# How a helical minibinder meets a bacterial rhodanese domain

The starting design is a 68-residue minibinder that lays two helices across a bacterial rhodanese domain-containing protein.

Target sequence: MAIEQITPGIASEQMEDSTNPAIYLDVRTVEEYEAGHPEGAYNVPVMVRDESGQMVPNPDFKEKVEKIFPKTKRLVIGCMAGGRSQKACQILEAAGFESLANVQGGYGGTRDPSGFIAMKGWSQEGLPIESGNPPGRAYTG

Starting binder: NKLTEKEIIKLYDRMSSEFLDYLQDEFYDLRMENIELTEKEAFKIFYEKVKPSFELFRIKFIKIHVLN

A model of the two together, with the target as the first chain:
């Protein structure tokens, strides 16, 4: 099954929906989230550092998301450019989450081979942002 | 649309920093696709993949912001 792809602007609109408002799930590292994230976003990293300092898949990713959200919740999932969040969507779809979308361009946008913006991300679209580790939405793992 | 030297340096610093953040995200993708490799092995592959992009970035930046 193909994961729905949406722009940051559409994600923002879905977060404002009156019936089933979407939650932005930021799957970037704790450090990336703290430095700046979409206003209202929750953080559950799909990659974490192990005891040796290497980046590895977060073994608690699925369980942490399941503890926060029911399977029926609309989740719009973003990372820096869209790659990590696509994989996060696949994990959650396999876990039975019913309403998922990948945010194309993520927070920071995609780049062409010369390193120039090809698709704007959340931060480049001028959409609302916040920073820090707000209680209740920041990762506690 | 002629930038001063100070403006060019600040722009380059900002754009190169944004490009490096993007490249880190590409490295995370490579790591997730190649979990069987050590981080050192993955970085060697990644470096060869992105090495041409650094040269293209420098060339395009100069053409757009220094020579025009």
């Amino acid at each position: 099954m193909a994961i729905e792809q949406i722009t940051p602007g559409i994600a923002s609109e879905q977060m404002e929906d009156s019936t089933n408002p979407a939650i932005y799930l930021d799957v970037r590292t704790v450090e990336e989230y703290e430095a700046g994230h979409p206003e209202g976003a929750y953080n559950v990293p799909v990659m974490v550092r192990d005891e040796s300092g290497q980046m590895v898949p977060n073994p608690d990713f699925k369980e942490k998301v399941e503890k926060i959200f029911p399977k029926t919740k609309r989740l719009v999932i973003g990372c820096m450019a869209g790659g990590r969040s696509q994989k996060a969507c696949q994990i959650l779809e396999a876990a039975g989450f019913e309403s998922l979308a990948n945010v194309q361009g993520g927070y920071g946008g995609t780049r062409d081979p010369s390193g120039f913006i090809a698709m704007k991300g959340w931060s480049q679209e001028g959409l609302p942002i916040e920073s820090g580790n707000p209680p209740g939405r920041a990762y506690t793992g | 649309n002629k930038l001063t030297e100070k403006e060019i340096i600040k722009l380059y610093d900002r754009m190169s920093s944004e490009f490096l953040d993007y490249l880190q995200d590409e490295f995370y993708d490579l790591r997730m696709e190649n979990i069987e490799l050590t981080e050192k092995e993955a970085f060697k592959i990644f470096y060869e993949k992105v090495k041409p992009s650094f040269e293209l970035f420098r060339i395009k930046f100069i053409k757009i912001h220094v020579l025009n």

The binder's first helix runs from the target loop spanning Thr110 to Phe116, past Met80, Arg84 and Lys87, to the strands carrying Met47 and Met55. Its second helix mostly covers that same loop. All structures and binding changes here are computational predictions, not experimental observations. Each variant is made from, and compared with, the best design so far, called the parent.

## The end of the first helix

The first variant is R31M/E33D. Binder Arg31 starts out hydrogen bonded to the backbone of target Met55, and Glu33 forms a salt bridge with target Lys87. Once both replacements are in the sequence, predicted affinity is higher, and this variant becomes the parent.

Met31 lies against target Met47 and Met55, while Asp33 keeps the salt bridge. Binder Asp29 trades its hydrogen bond to the target's Arg84 backbone for a salt bridge with Lys87, and binder Glu39 stops resting on target Gln54. A nonpolar side chain plausibly suits the two methionines, though the replacements cannot be credited separately.

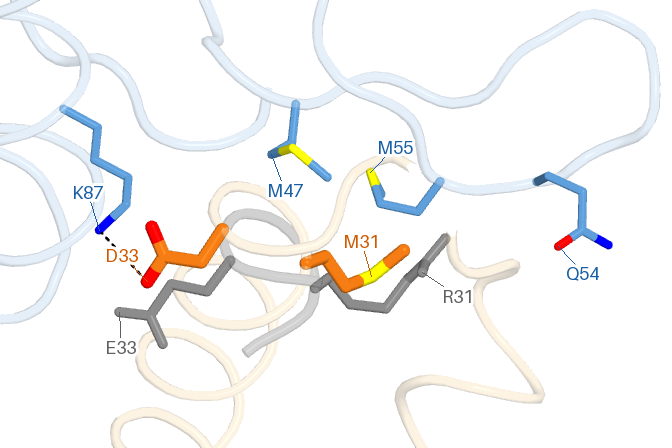
R31M/E33D, with old side chains in gray, new ones in orange, and target Met47, Gln54, Met55 and Lys87 in blue. In every panel, a dashed line is a polar contact in that particular model; the description keeps to bonds found in a majority of the models.

## Around the target's Arg111 loop and Arg49 strand

Y22E/K60S alters both helices. Binder Tyr22 rests on target Ala81, Thr110 and Arg111, while Lys60 pairs with target Asp112 and touches Ser114 and Phe116. In this variant, the binder's modelled hold on the target is far weaker, so the parent stays. No reliable bound arrangement emerges. Losing the aromatic surface, the salt bridge or both could be responsible.

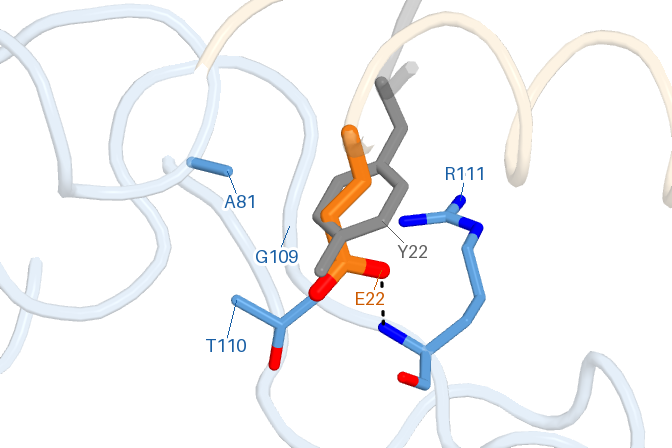
Y22E beside target Ala81, Gly109, Thr110 and Arg111.

E18W/E39W replaces two binder glutamates. Glu18 pairs with target Arg111, and in the parent Glu39 pairs with target Arg49 and hydrogen bonds to the Met55 backbone. With the two tryptophans, interaction is predicted to be strongly disfavoured, and neither is kept. The binder's placement becomes uncertain, perhaps because bulky neutral rings cannot replace the charge pairing with the arginines.

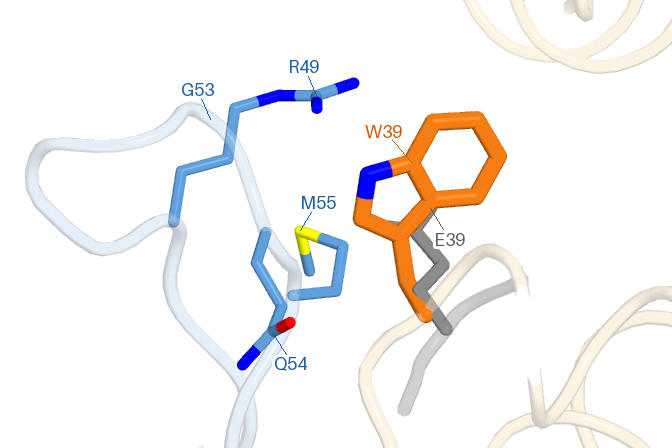
E39W near target Arg49, Gly53, Gln54 and Met55.

F19Q changes only binder Phe19, whose ring lies on target Gly115. Owing to this replacement, the computed complex weakens greatly, and Phe19 stays. The glutamine's contacts cannot be assigned with confidence. Glycine leaves its backbone open for a flat ring to cover, and a flexible polar amide is probably a poor substitute.

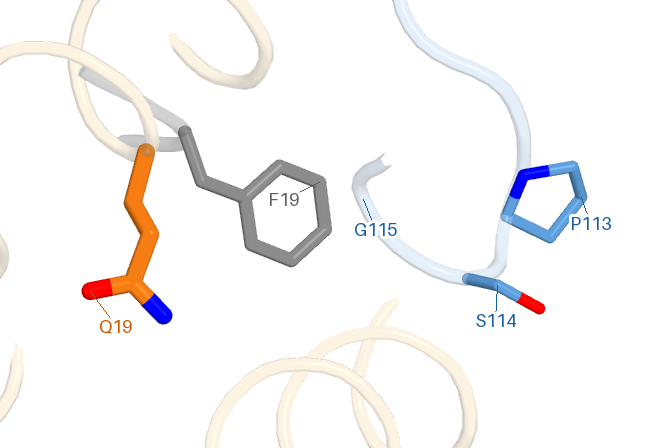
F19Q alongside target Pro113, Ser114 and Gly115.

## The nonpolar surfaces at target Met47 and Phe116

M32L concerns binder Met32, which sits against target Val46, Met47, Arg84 and Lys87. The predicted interaction keeps about the strength of the parent's, so methionine is retained. Leucine reaches the same residues and also target Pro57. Either hydrophobic side chain seems to fill the site adequately, and the added contact brings no clear benefit.

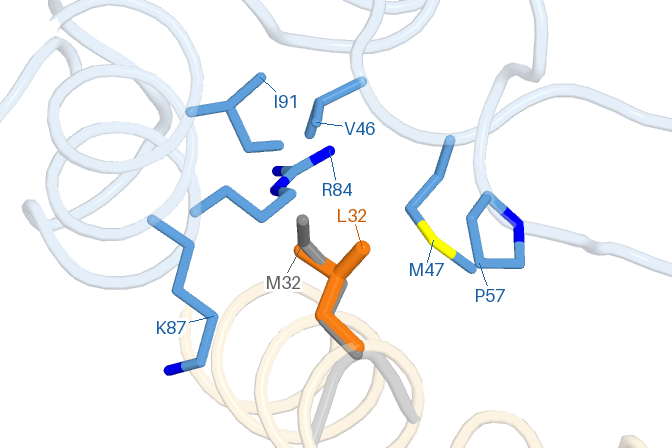
M32L among target Val46, Met47, Pro57, Arg84, Lys87 and Ile91.

H65Y lies late in the second helix, where binder His65 only grazes target Phe116. Once tyrosine is in the sequence, affinity is expected to be higher, and H65Y joins the parent. Tyr65 settles against Phe116, while binder Met32 loses its contact with target Arg84. The larger ring likely extends the cover that binder Met15, Phe57 and Ile64 already give Phe116.

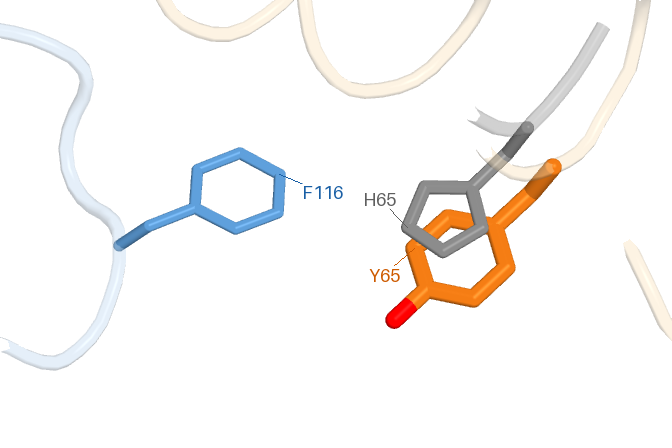
H65Y next to target Phe116.

## The first helix across target Met80, Arg84 and Met55

D25V/M32E removes one carboxylate and adds another. Binder Asp25 touches target Met80 and forms a salt bridge with Arg84, while Met32 now contacts target Val46, Met47 and Lys87. In this variant, the predicted hold is much weaker, and the parent is unchanged. There is no dependable bound structure to inspect. Breaking a charge pair and putting a charge on a nonpolar patch could each be costly.

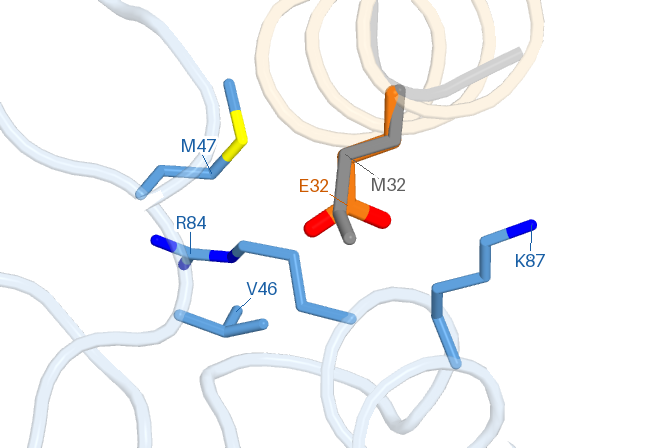
M32E with target Val46, Met47, Arg84 and Lys87.

M31W/M32V redistributes bulk between neighbours. Binder Met31 lies on target Met47 and Met55, and Met32 on target Val46, Met47 and Lys87. Under this pair of replacements, the modelled interaction is heavily disfavoured, so both methionines stay.

Trp31 touches target Gln54 and Met55 but not Met47, and Val32 reaches only Met47. Binder Asp29 also leaves target Gly83, and Glu39 loses its hydrogen bond to the target's Met55 backbone. Valine may be too short, tryptophan too large, or both.

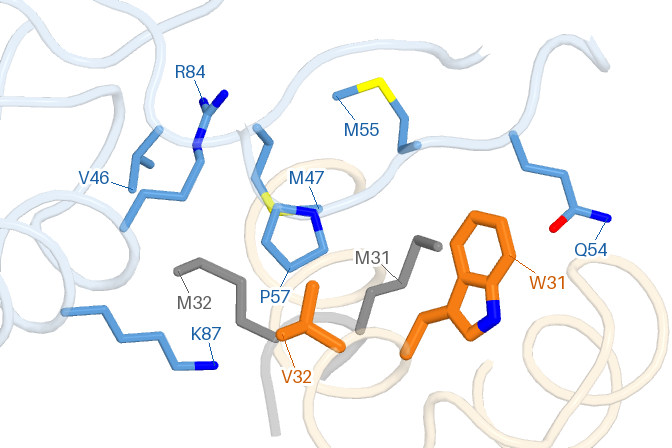
M31W/M32V facing target Val46, Met47, Gln54, Met55, Pro57, Arg84 and Lys87.

D21Y/D33Q replaces binder Asp21, which touches target Met80, and Asp33, which pairs with target Lys87. Owing to these changes, the complex is predicted to weaken sharply, and they are dropped. Tyr21 still touches Met80, but Gln33 finds no lasting partner, and binder Asp29 loses its Lys87 salt bridge too. The backbone of binder Leu37 gains a hydrogen bond to target Gln54. The lost pairing with Lys87 is a plausible cause, although the tyrosine may contribute.

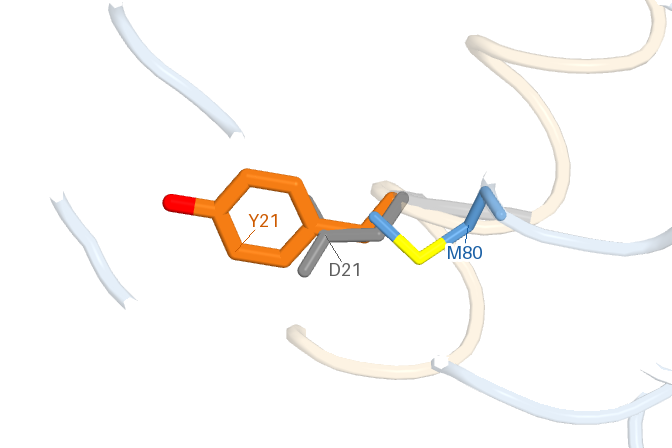
D21Y beside target Met80.

D25F changes binder Asp25 alone, the residue lying on target Met80 and paired with Arg84. The computed interaction loses a great deal of strength against the parent, which is retained. The variant has no well-defined position on the target. Both valine and phenylalanine remove the carboxylate, so a need for charge pairing with Arg84 would fit both results. The ring may also crowd the site.

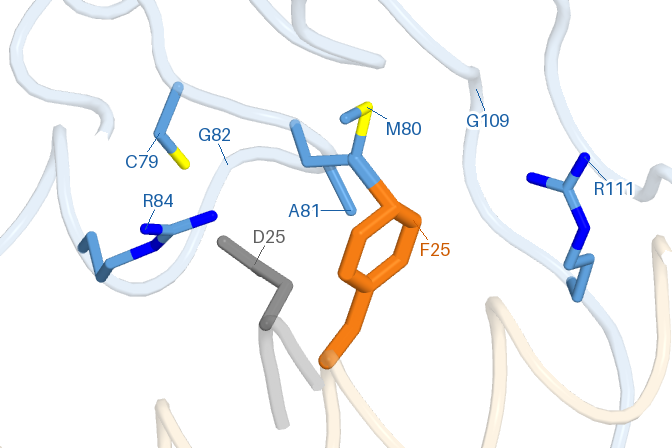
D25F near target Cys79, Met80, Ala81, Gly82, Arg84, Gly109 and Arg111.

Y28R replaces binder Tyr28, which in the parent nestles against target Thr29, Met55 and Arg84. Once arginine is in the sequence, predicted affinity is far lower, and tyrosine stays. No trustworthy contacts can be read for the variant. It gives up a ring and would bring a positive charge close to Arg84, both likely drawbacks.

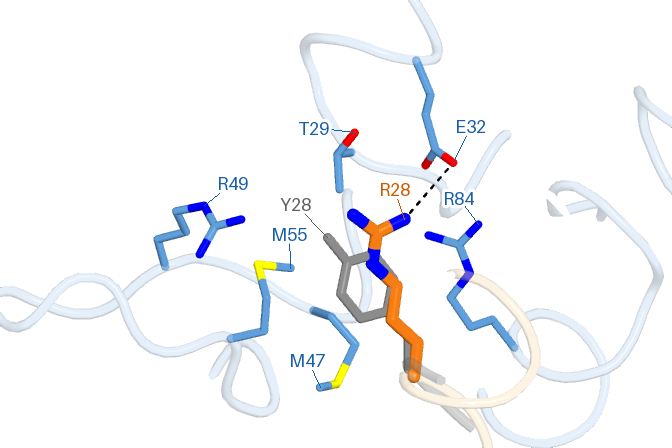
Y28R among target Thr29, Glu32, Met47, Arg49, Met55 and Arg84.

Y28Q/T38Y replaces the same tyrosine along with binder Thr38, a loop residue that just brushes target Gln54. In this variant, the binder's expected hold is far weaker, and neither replacement is kept. The bound geometry is again unresolved. Glutamine is neutral, so loss of the ring is the simplest explanation shared with Y28R, though T38Y cannot be ruled out.

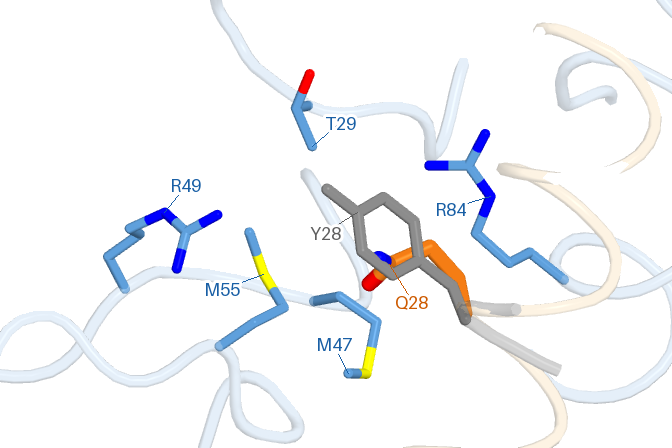
Y28Q, laid onto the parent's pose, with target Thr29, Met47, Arg49, Met55 and Arg84.

## Near target Pro57 and Lys87

M32L comes up again, now in the parent carrying Tyr65, where binder Met32 touches target Val46, Met47 and Lys87. With leucine here, the predicted interaction is essentially unaffected, and Met32 remains. Leu32 keeps those contacts and adds target Pro57 and Arg84. As before, touching more residues need not mean a better fit.

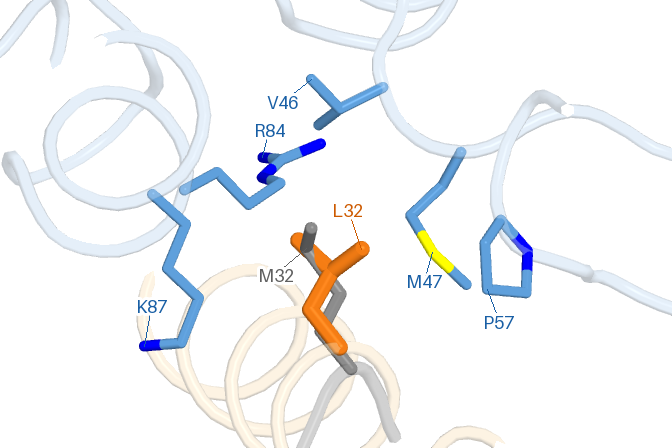
M32L against target Val46, Met47, Pro57, Arg84 and Lys87.

M32E, this time alone, replaces that same methionine on target Val46, Met47 and Lys87. Owing to the glutamate, the modelled complex weakens severely, and the variant is set aside. It cannot be placed reliably on the target. Despite the nearby lysine, the site appears to need a hydrophobic side chain, probably because pulling a carboxylate out of water to lie on Val46 and Met47 is expensive.

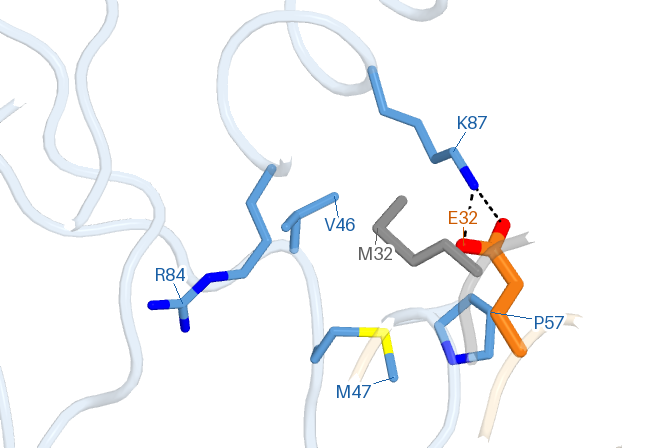
M32E amid target Val46, Met47, Pro57, Arg84 and Lys87.

I35V shortens binder Ile35, a loop residue in marginal contact with target Pro57. The variant's computed interaction keeps roughly the strength of the parent's, and isoleucine is retained. Val35 does rest on Pro57, but this peripheral contact seems to count for little.

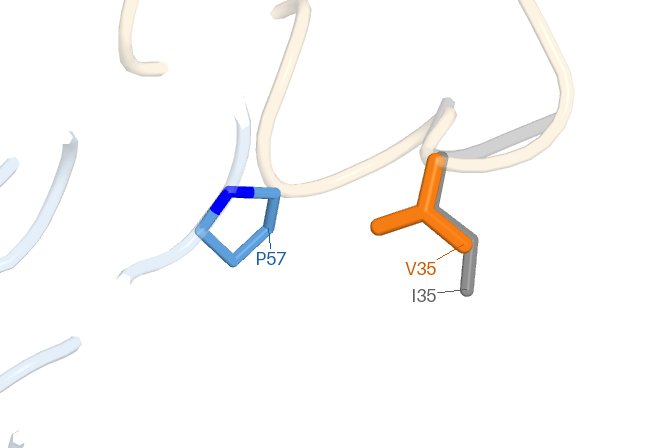
I35V next to target Pro57.

D29T replaces binder Asp29, which lies on target Gly83 and forms a salt bridge with Lys87. Once threonine is in the sequence, affinity is predicted to be higher, and the replacement is carried forward.

Thr29 fits against target Gly83 and Lys87 and hydrogen bonds to the Arg84 backbone. Binder Asp25 gains a hydrogen bond to the Gly83 backbone, and binder Met32 regains contact with Arg84. A snugger fit at the start of this target helix probably outweighs the lost salt bridge, especially as binder Asp33 still pairs with Lys87.

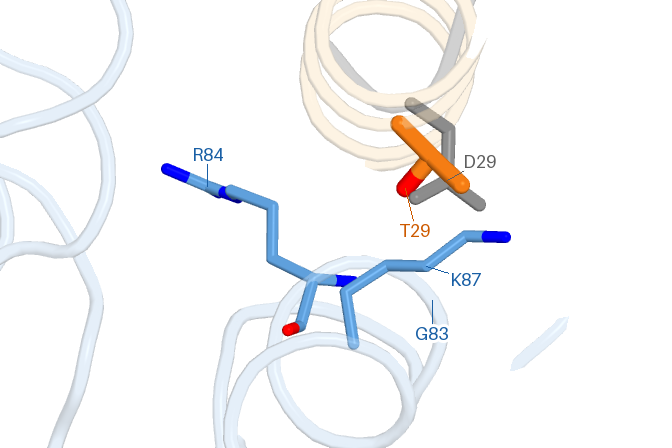
D29T beside target Gly83, Arg84 and Lys87.

## The whole interface

The best design overall carries D29T/R31M/E33D/H65Y. It is predicted to bind far better than the start, with a well-defined modelled interface.

Final binder: NKLTEKEIIKLYDRMSSEFLDYLQDEFYTLMMDNIELTEKEAFKIFYEKVKPSFELFRIKFIKIYVLN

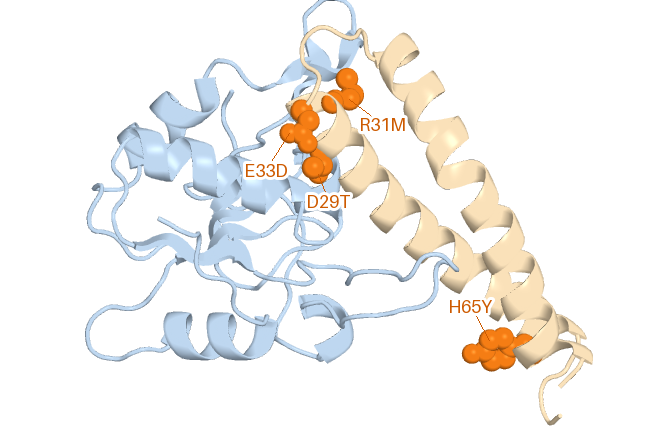
The final complex, with the target in pale blue, the binder in pale orange and the side chains that differ from the start as orange spheres.

The predictions favour aromatic cover for the target loop from Thr110 to Phe116. Binder Phe19 on Gly115 and Tyr65 on Phe116 are each supported by a single replacement, while Tyr22 is tested only together with Lys60. In the middle of the interface, they favour binder Asp25 and Tyr28 against target Arg84, with the small, neutral Thr29 close to the target backbone.

Over target Val46, Met47 and Met55, the preference is for medium-sized hydrophobic side chains: methionine at binder position 31, and methionine or leucine at 32. Position 35 accepts isoleucine or valine. Binder Glu18, Asp33, Glu39 and Lys60 match target Arg111, Lys87, Arg49 and Asp112, respectively, and look worth keeping, although their support, like that for Met31, comes from paired replacements.

The changes to avoid, by these predictions, are polar replacements for the rings at binder positions 19 and 28, a hydrophobic residue at 25, a carboxylate at 32, and the combination of tryptophan at 31 with valine at 32.